Shaping a nanobody against a Dialister methyltransferase

The starting design was a 121-residue nanobody modeled against a SAM-dependent methyltransferase from Dialister. Its CDR3 loop lay along a strand near the target's C-terminus, while its framework and CDR2 covered a neighboring loop and helix. All structures and binding outcomes here were computed, and none has been tested by experiment.

Target sequence: MNTGVTTIRNYSRPVRDEARERASALALPYVPREGTLEDMAAMNHMEGFLIYGKKQPSFWTGGEEYRFHLGTAVLRTAQMERGNSDRLCRLLPPERPLSVLDATFGQGGDSTVMSWFLGKEGNVTSLEKSTVLYEIGRVGLSSFDGGNERITKALRHIHLLHEDFRTFLQKAAPKSFDVIYFDTMFRAPVKRDVNRMEGFRRAASYDLLDEEILTLALHIARKRIIVKERPFSLLFQNSLFSSIYSHQGQSTAYGVIDV

Starting nanobody sequence: QVQLVESGGRLVQTGGSLRLSCAASGDTDRILGVGWFRQAPGKEREFVAAILFSNGVTYYADSVAGRFTISRDNAKNTVALQMNSLKPEDTAIYYCAAKVRISGDLVKFYWGQGTQVTVSS

This is the structural model for those sequences.
Amino acid sequence: MNTGVTTIRNYSRPVRDEARERASALALPYVPREGTLEDMAAMNHMEGFLIYGKKQPSFWTGGEEYRFHLGTAVLRTAQMERGNSDRLCRLLPPERPLSVLDATFGQGGDSTVMSWFLGKEGNVTSLEKSTVLYEIGRVGLSSFDGGNERITKALRHIHLLHEDFRTFLQKAAPKSFDVIYFDTMFRAPVKRDVNRMEGFRRAASYDLLDEEILTLALHIARKRIIVKERPFSLLFQNSLFSSIYSHQGQSTAYGVIDV
Amino acid sequence: QVQLVESGGRLVQTGGSLRLSCAASGDTDRILGVGWFRQAPGKEREFVAAILFSNGVTYYADSVAGRFTISRDNAKNTVALQMNSLKPEDTAIYYCAAKVRISGDLVKFYWGQGTQVTVSS
């Protein structure tokens, strides 16, 4: 996606300097803010902009805007505080300390919930290939106010890397993580997803989760691989999966490979 | 403990229609949904359509959306795939699969043996 870096209107010099510095660090072109984002996109042949000037950066594309938010993590953590289990966290092995690789950071919701659940007894390392999602996540994890101390600490405890999970897994040491998590639901979206998160979907970078990746993950994980997918995903036909978890009426399922 | 049998596959001409049926037997009360899949010669199996039993929600692959309709016949524990406007690229062995609840949210998938659909030019 051809993405530029710019600022809000009426930006201060520190905001401009930050945007230029981040553009350089991300290897993205800096475009001074002049007029509407639509005009700037057309004039510079760009599909979207990473925008600085507020406490959190945002991504604009096609009239849609994405910024860091907790999504369902607030509800999921509140449910666990009430004594209910979380669909993902219940699949994590009980041993502590636990190291988790979230290969698909995305919006950071699952990383946040796992970090919250594990507390100081866990290490969550997260990967994000998309430059835009990485940058928004980087600032969100370091400075976003989670609304309470435990969620805020969970955000600060996540180690986010700007990495492609295929490349990372090819280089990772054997048995270096207890758990590897993949959320690949967005690689083949279906029609049911109307009127949702278009800015996020445009920012996302999708890779295939194939048998080669599962084989690499088997060498890297000590205990478990967890894959979030659609309930009828053909990936779950792979005999490596020991169990599949899906509720009635839910659009998601979790496949588990015990290492 | 669920057995699935597909039927209705045959030779049809381009532009024709065909209705496949998937009949379930055994522990059918535990079936949460049924999906149709297909596999053309030399290709990997691919998703076609699915229906969830709890709410009737249906899903379709982009390649068949608007041409195929999945439906459930509650009286016979069968799921049908109505295939209209057939194209040569729809030629494949068509399989049904049932998602079956084992305990809690743990599920298992059971597969039929397939039925051949051939679409001639």
């Amino acid at each position: 996606m051809n993405t530029g870096v710019t600022t809000i209107r009426n930006y201060s010099r520190p905001v401009r300097d930050e945007a230029r510095e981040r553009a350089s660090a991300l290897a993205l072109p800096y475009v001074p803010r002049e007029g509407t984002l639509e005009d700037m996109a057309a004039m510079n042949h760009m599909e979207g902009f990473l925008i600085y000037g507020k406490k959190q950066p945002s991504f604009w594309t096609g009239g849609e805007e994405y910024r860091f938010h907790l999504g369902t993590a607030v509800l999921r953590t509140a449910q666990m505080e009430r004594g209910n289990s979380d669909r993902l966290c219940r699949l994590l092995p009980p041993e502590r300390p636990l190291s988790v690789l979230d290969a698909t950071f995305g919006q950071g919701g699952d990383s946040t919930v796992m970090s919250w659940f594990l507390g100081k007894e866990g290490n969550v390392t997260s990967l994000e290939k998309s430059t835009v999602l990485y940058e928004i996540g980087r600032v969100g994890l370091s400075s976003f106010d989670g609304g309470n101390e435990r969620i805020t600490k969970a955000l600060r405890h996540i180690h986010l890397l700007h990495e492609d999970f295929r490349t990372f897994l090819q280089k990772a040491a054997p048995k270096s993580f207890d758990v590897i998590y993949f959320d690949t639901m967005f690689r083949a979206p279906v029609k049911r997803d109307v009127n949702r998160m278009e800015g996020f979907r445009r920012a996302a970078s999708y890779d295939l989760l194939d048998e080669e990746i599962l084989t690499l993950a088997l060498h890297i994980a000590r205990k478990r691989i967890i894959v979030k997918e659609r309930p009828f995903s053909l990936l779950f036909q792979n005999s490596l999966f020991s169990s599949i978890y899906s509720h009635q009426g839910q659009s998601t399922a979790y496949g588990v490979i015990d290492v | 403990q669920v057995q699935l049998v597909e039927s209705g596959g045959r030779l049809v001409q381009t532009g024709g229609s065909l209705r496949l049926s998937c009949a379930a037997s055994g522990d059918t009360d535990r079936i949460l949904g049924v999906g149709w899949f297909r596999q053309a010669p030399g290709k990997e199996r691919e998703f076609v359509a699915a229906i969830l039993f709890s709410n009737g929600v249906t899903y379709y692959a982009d390649s068949v959306a608007g041409r195929f309709t999945i439906s459930r016949d509650n009286a016979k524990n069968t799921v049908a795939l109505q295939m209209n406007s057939l194209k040569p690229e729809d030629t494949a062995i068509y399989y049904c699969a049932a998602k079956v609840r084992i305990s809690g949210d743990l599920v298992k998938f059971y597969w039929g043996q397939g039925t051949q659909v051939t679409v001639s030019s």

Residues are numbered sequentially along each chain, not by an antibody scheme. In CDR3, the binder's D105 and V107 made backbone hydrogen bonds to the target's S246 and I244. The binder's F37, F47, A50, K99 and F109 gathered around the target's F232, and its R45 and W111 reached the target's L234 and Q237. Each candidate was made from the best design so far, called the baseline, and compared with it.

The first candidate carried L106V in CDR3, where the leucine rested against S243 and Y245 on the target strand. The predicted affinity conferred by L106V trailed the baseline's. The variant could not be placed reliably on the target, so its contacts were unknown. Valine is shorter and branches nearer the backbone, and it may have been a poor match for a surface that leucine fitted.

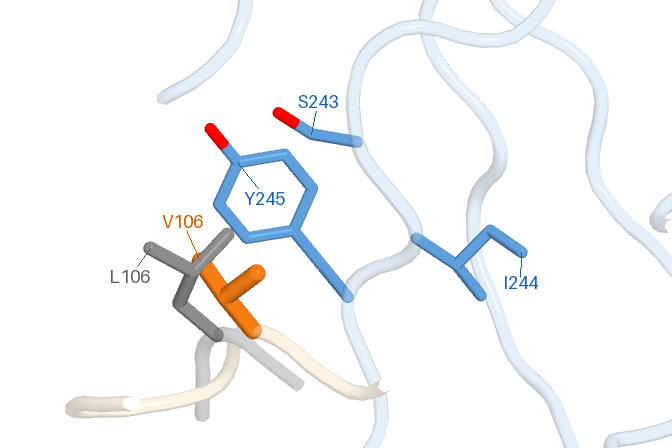
L106V beside the target's S243, I244 and Y245, with the old side chain in gray, the new one in orange and target residues in blue. In every panel, a dashed line is a polar contact in that particular model; the discussion ignores those that don't recur across predictions.

The next candidate combined G35V in CDR1 with L52F in CDR2. Both original residues only grazed the target's F232, and L52 also brushed G249 and Q250. The modeled effect of the pair on binding was neutral, so neither was kept. V35, F52 and the binder's Y59 now packed against F232, with F52 also reaching P231. However, the binder's F37 and K99 lost their packing on F232, and its S54 lost a hydrogen bond to the target's G249 backbone. The added bulk seemed to trade old contacts for new ones.

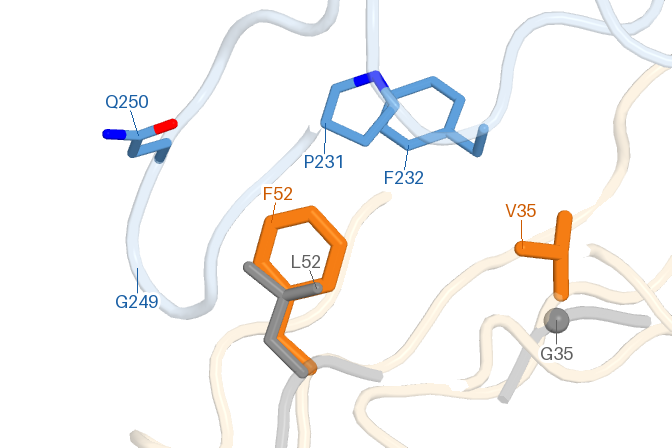
L52F and G35V near the target's P231, F232, G249 and Q250.

L106F put an aromatic ring in place of the leucine lying on the target's S243 and Y245. For this variant, we would expect binding to be far weaker than the baseline's. Again no dependable binding arrangement emerged, and the leucine stayed. Both a smaller and a larger hydrophobic residue had fared worse, suggesting that shape mattered here as well as greasiness.

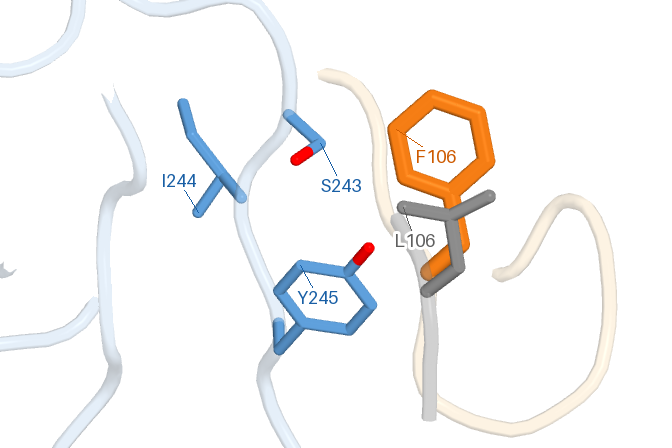
L106F beside the target's S243, I244 and Y245.

K99Y replaced a CDR3 lysine that packed against the target's F232 and S246 and hydrogen-bonded to the latter. The computed affinity conferred by K99Y far exceeded the baseline's, and this candidate became the new baseline. The tyrosine lay against P231 and F232. Nearby, the binder's F109 gained packing on the target's Q237, while W111 gained a hydrogen bond to Q237 and packing on L234. Burying a charge is costly, so an uncharged side chain probably suited this nonpolar patch well enough to outweigh the lost hydrogen bond to S246.

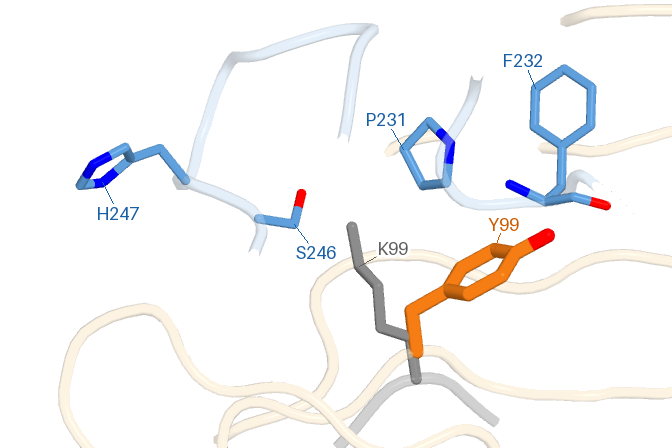
K99Y among the target's P231, F232, S246 and H247.

Y59K in CDR2 came together with F109Y in CDR3. Y59 had been touching the target's V190 and F232, and F109 its F232 and Q237. The predicted effect on binding was negative, and both changes were dropped. Y109 hydrogen-bonded to the target's P231 backbone and packed on P231, F232 and I244, but the binder's W111 lost its hydrogen bond to Q237. K59 sat close to the target's R230, another positive charge. Repulsion was a plausible cause, although the two changes could not be judged separately.

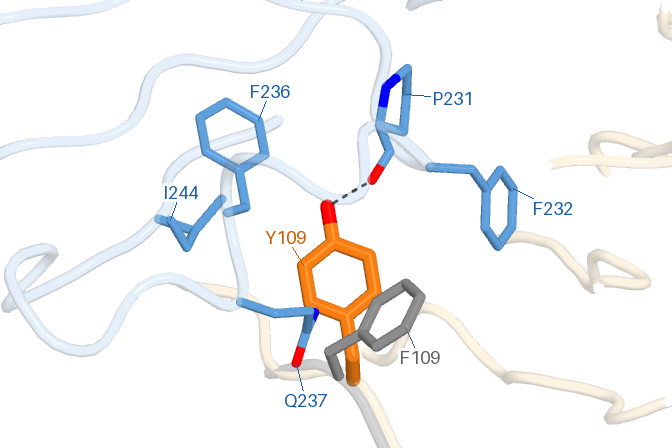
F109Y with the target's P231, F232, F236, Q237 and I244.

Y59F removed only the hydroxyl from the tyrosine contacting the target's V190 and F232. For the Y59F variant, we would expect binding on par with the baseline's, so it was not adopted. The ring now rested on the target's R230 and S251. The hydroxyl appeared dispensable, and the ring seemed able to settle against different neighbors.

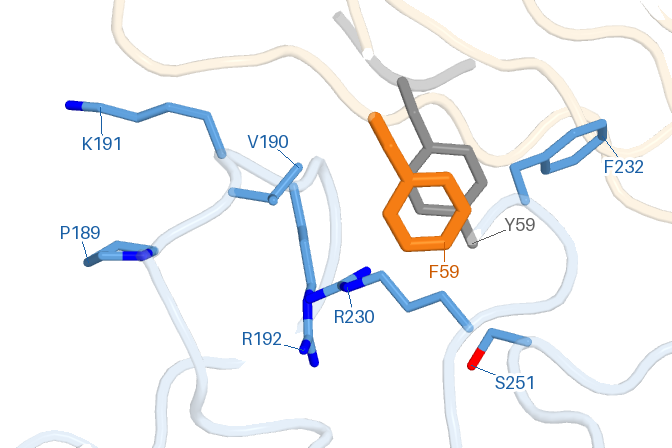
Y59F near the target's V190, R230, F232 and S251.

G56Y added a large side chain at a CDR2 glycine that had no consistent contact with the target. The modeled affinity conferred by G56Y matched the baseline's, and the glycine was retained. The tyrosine made no lasting contact either, presumably because the position lay too far from the target's surface.

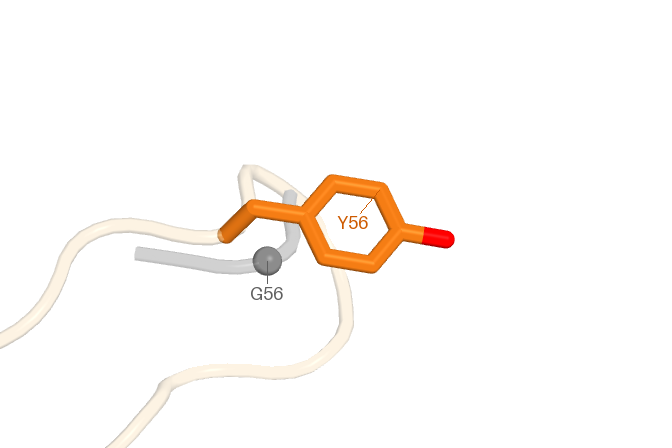
G56Y, with no target residue close enough to be drawn.

Y99D exchanged the tyrosine on the target's P231 and F232 for a short, acidic side chain. Its predicted effect on binding was strongly negative, and it was discarded. The aspartate still touched F232 but no longer packed on P231. Since lysine had also done much worse than tyrosine, this site probably disfavored a charge of either sign.

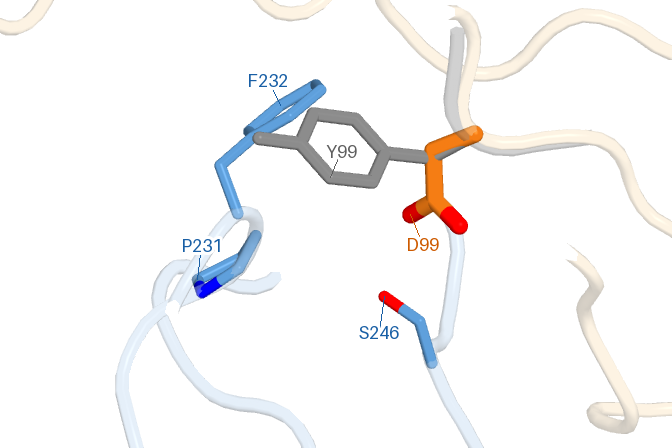
Y99D beside the target's P231, F232 and S246.

A50D introduced an aspartate in CDR2, where the alanine touched the target's F232. For the A50D variant, we would expect stronger binding than the baseline's, and it was carried forward. D50 kept the F232 contact and formed a salt bridge with the target's R230, while the binder's F109 shifted its packing from Q237 to I244. The salt bridge was the likely source of the gain. Aspartates at positions 50 and 99 both touched F232, but only D50 found a positive partner to offset the cost of shedding water.

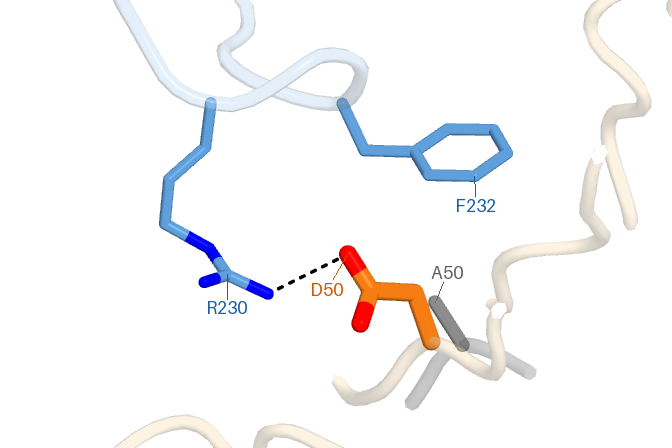
A50D with the target's R230 and F232.

The following candidate paired Y59F with Y99L. In the updated baseline, Y59 lay on the target's R230, and Y99 on its P231, F232 and S246. The predicted affinity conferred by the pair exceeded the baseline's, and both changes were kept. F59 stayed on R230, while L99 packed only on F232, so the contacts alone did not explain the improvement. Y59F had been neutral earlier, which hinted at a role for the leucine, but that comparison predated D50 and could not settle the credit. Position 99 evidently did not require an aromatic ring.

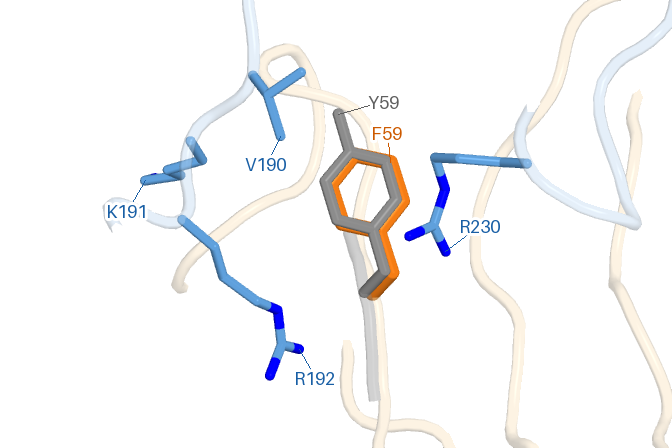
Y59F near the target's V190, K191, R192 and R230.

G35E was then combined with L106F. The glycine made only glancing contact with the target's F232, and the leucine still rested on S243 and Y245. The computed effect on binding was strongly negative, and the baseline stood. No trustworthy placement was found for this variant. L106F had already fared very poorly alone and might have accounted for the loss, leaving the contribution of the glutamate unknown.

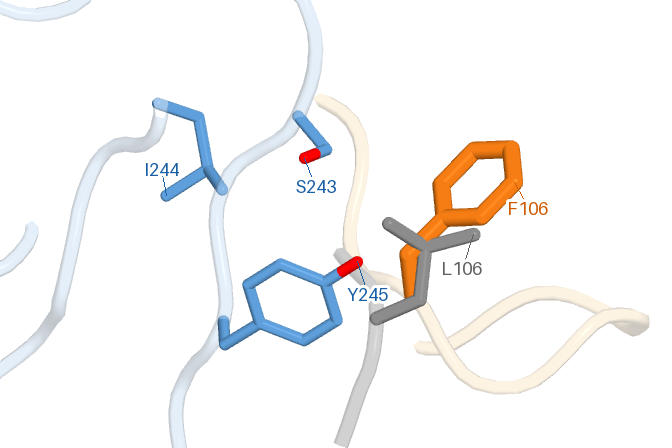
L106F beside the target's S243, I244 and Y245, with the variant laid onto the earlier design's pose.

L32Y enlarged a CDR1 leucine that by now only skimmed the target's S246 and Q248. For the L32Y variant, we would expect binding comparable to the baseline's, and it was set aside. The tyrosine packed on the target's H247 and Q248, and the binder's N55 gained a hydrogen bond to the G249 backbone. These additions may have been worth little because polar loop residues interact just as readily with water.

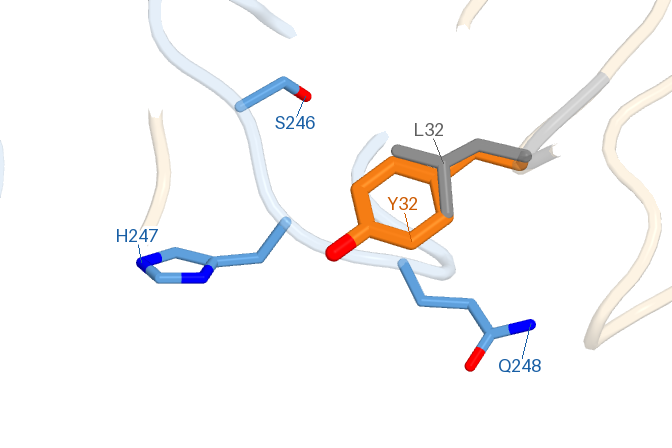
L32Y beside the target's S246, H247 and Q248.

L32I altered the branching of that same leucine at the fringe of the target's S246 and Q248. The predicted affinity conferred by L32I was about equal to the baseline's, so the leucine remained. Isoleucine sat more closely on both residues, while the binder's F109 lost its packing on P231. With three side chains performing alike, position 32 appeared tolerant.

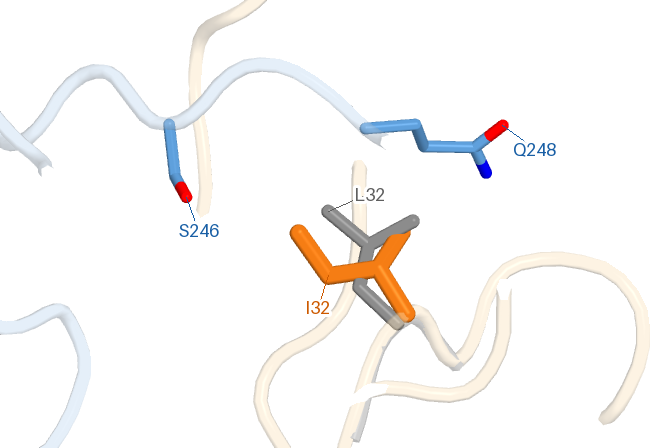
L32I beside the target's S246 and Q248.

G33Y placed a ring at the adjacent CDR1 glycine, which had scarcely touched the target's F232. Its modeled effect on binding was strongly negative, and it was not kept. The tyrosine packed on P231 and F232 and hydrogen-bonded to the Q250 backbone, and the binder's L32 gained packing on Q248. Yet three binder residues lost their partners: L52 came off S251, F109 came off P231, and S54 lost its hydrogen bond to G249. The ring probably wedged into a tight space and disturbed the surrounding fit.

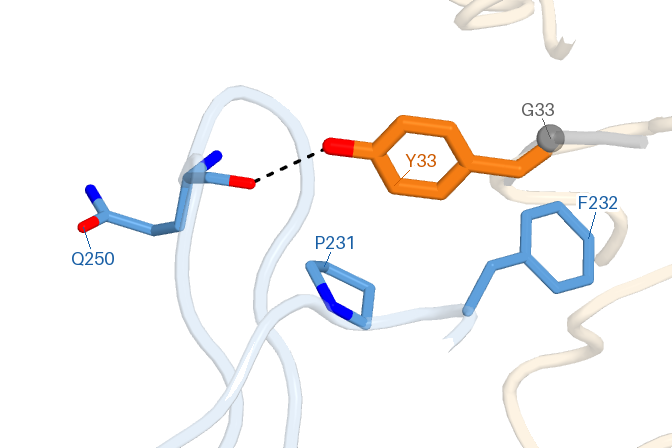
G33Y among the target's P231, F232 and Q250.

L52V shortened the CDR2 leucine that packed against the target's S251. For the L52V variant, we would expect binding similar to the baseline's, which was left in place. The valine merely brushed the target's G249, while the binder's L32 gained packing on Q248. The S251 contact was apparently minor or easily compensated.

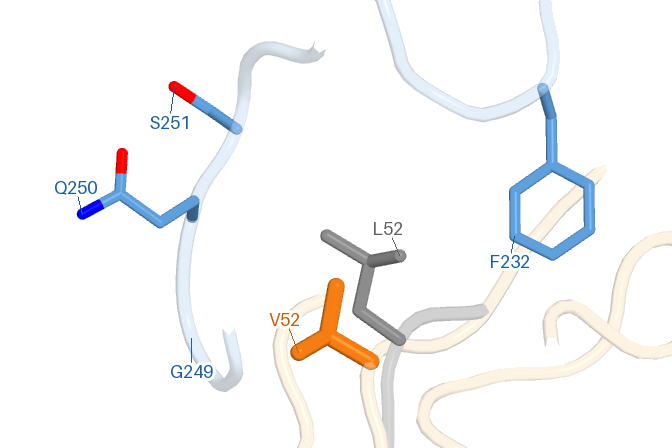
L52V near the target's F232, G249, Q250 and S251.

The best design overall was therefore the candidate that added Y59F and Y99L. It differed from the start by A50D, Y59F and K99L, had a confidently modeled interface, and was predicted to bind far more strongly than the starting design.

Final nanobody sequence: QVQLVESGGRLVQTGGSLRLSCAASGDTDRILGVGWFRQAPGKEREFVADILFSNGVTFYADSVAGRFTISRDNAKNTVALQMNSLKPEDTAIYYCAALVRISGDLVKFYWGQGTQVTVSS

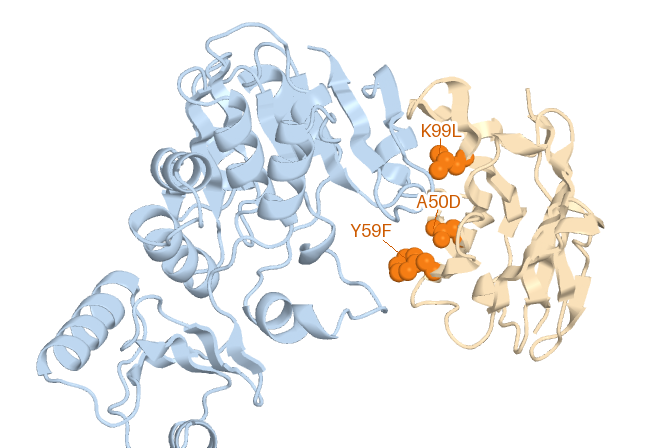
The final complex, with the target in pale blue, the binder in pale orange and the side chains that differ from the start as orange spheres.

For this target, the predictions favor a binder that surrounds F232 with hydrophobic side chains, here F37, F47, L99 and F109, with an uncharged leucine or tyrosine at position 99. They favor meeting the target's R230 with an aspartate at binder position 50, and accept either aromatic ring tried at position 59. Along the target strand, they favor leucine at binder position 106 against S243 and Y245. The flanking backbone hydrogen bonds from D105 and V107, and the contact between the binder's W111 and the target's Q237, were present in the best design, though those binder residues were never varied.

The predictions argue against a charge at binder position 99, valine or phenylalanine at 106, a bulky ring at 33 and, less certainly, a positive charge at 59 near the target's R230. Binder positions 32, 52 and 56 tolerated changes without a predicted gain. Extra contacts alone counted for little, and the favored side chains were those that matched the target's local shape and charge.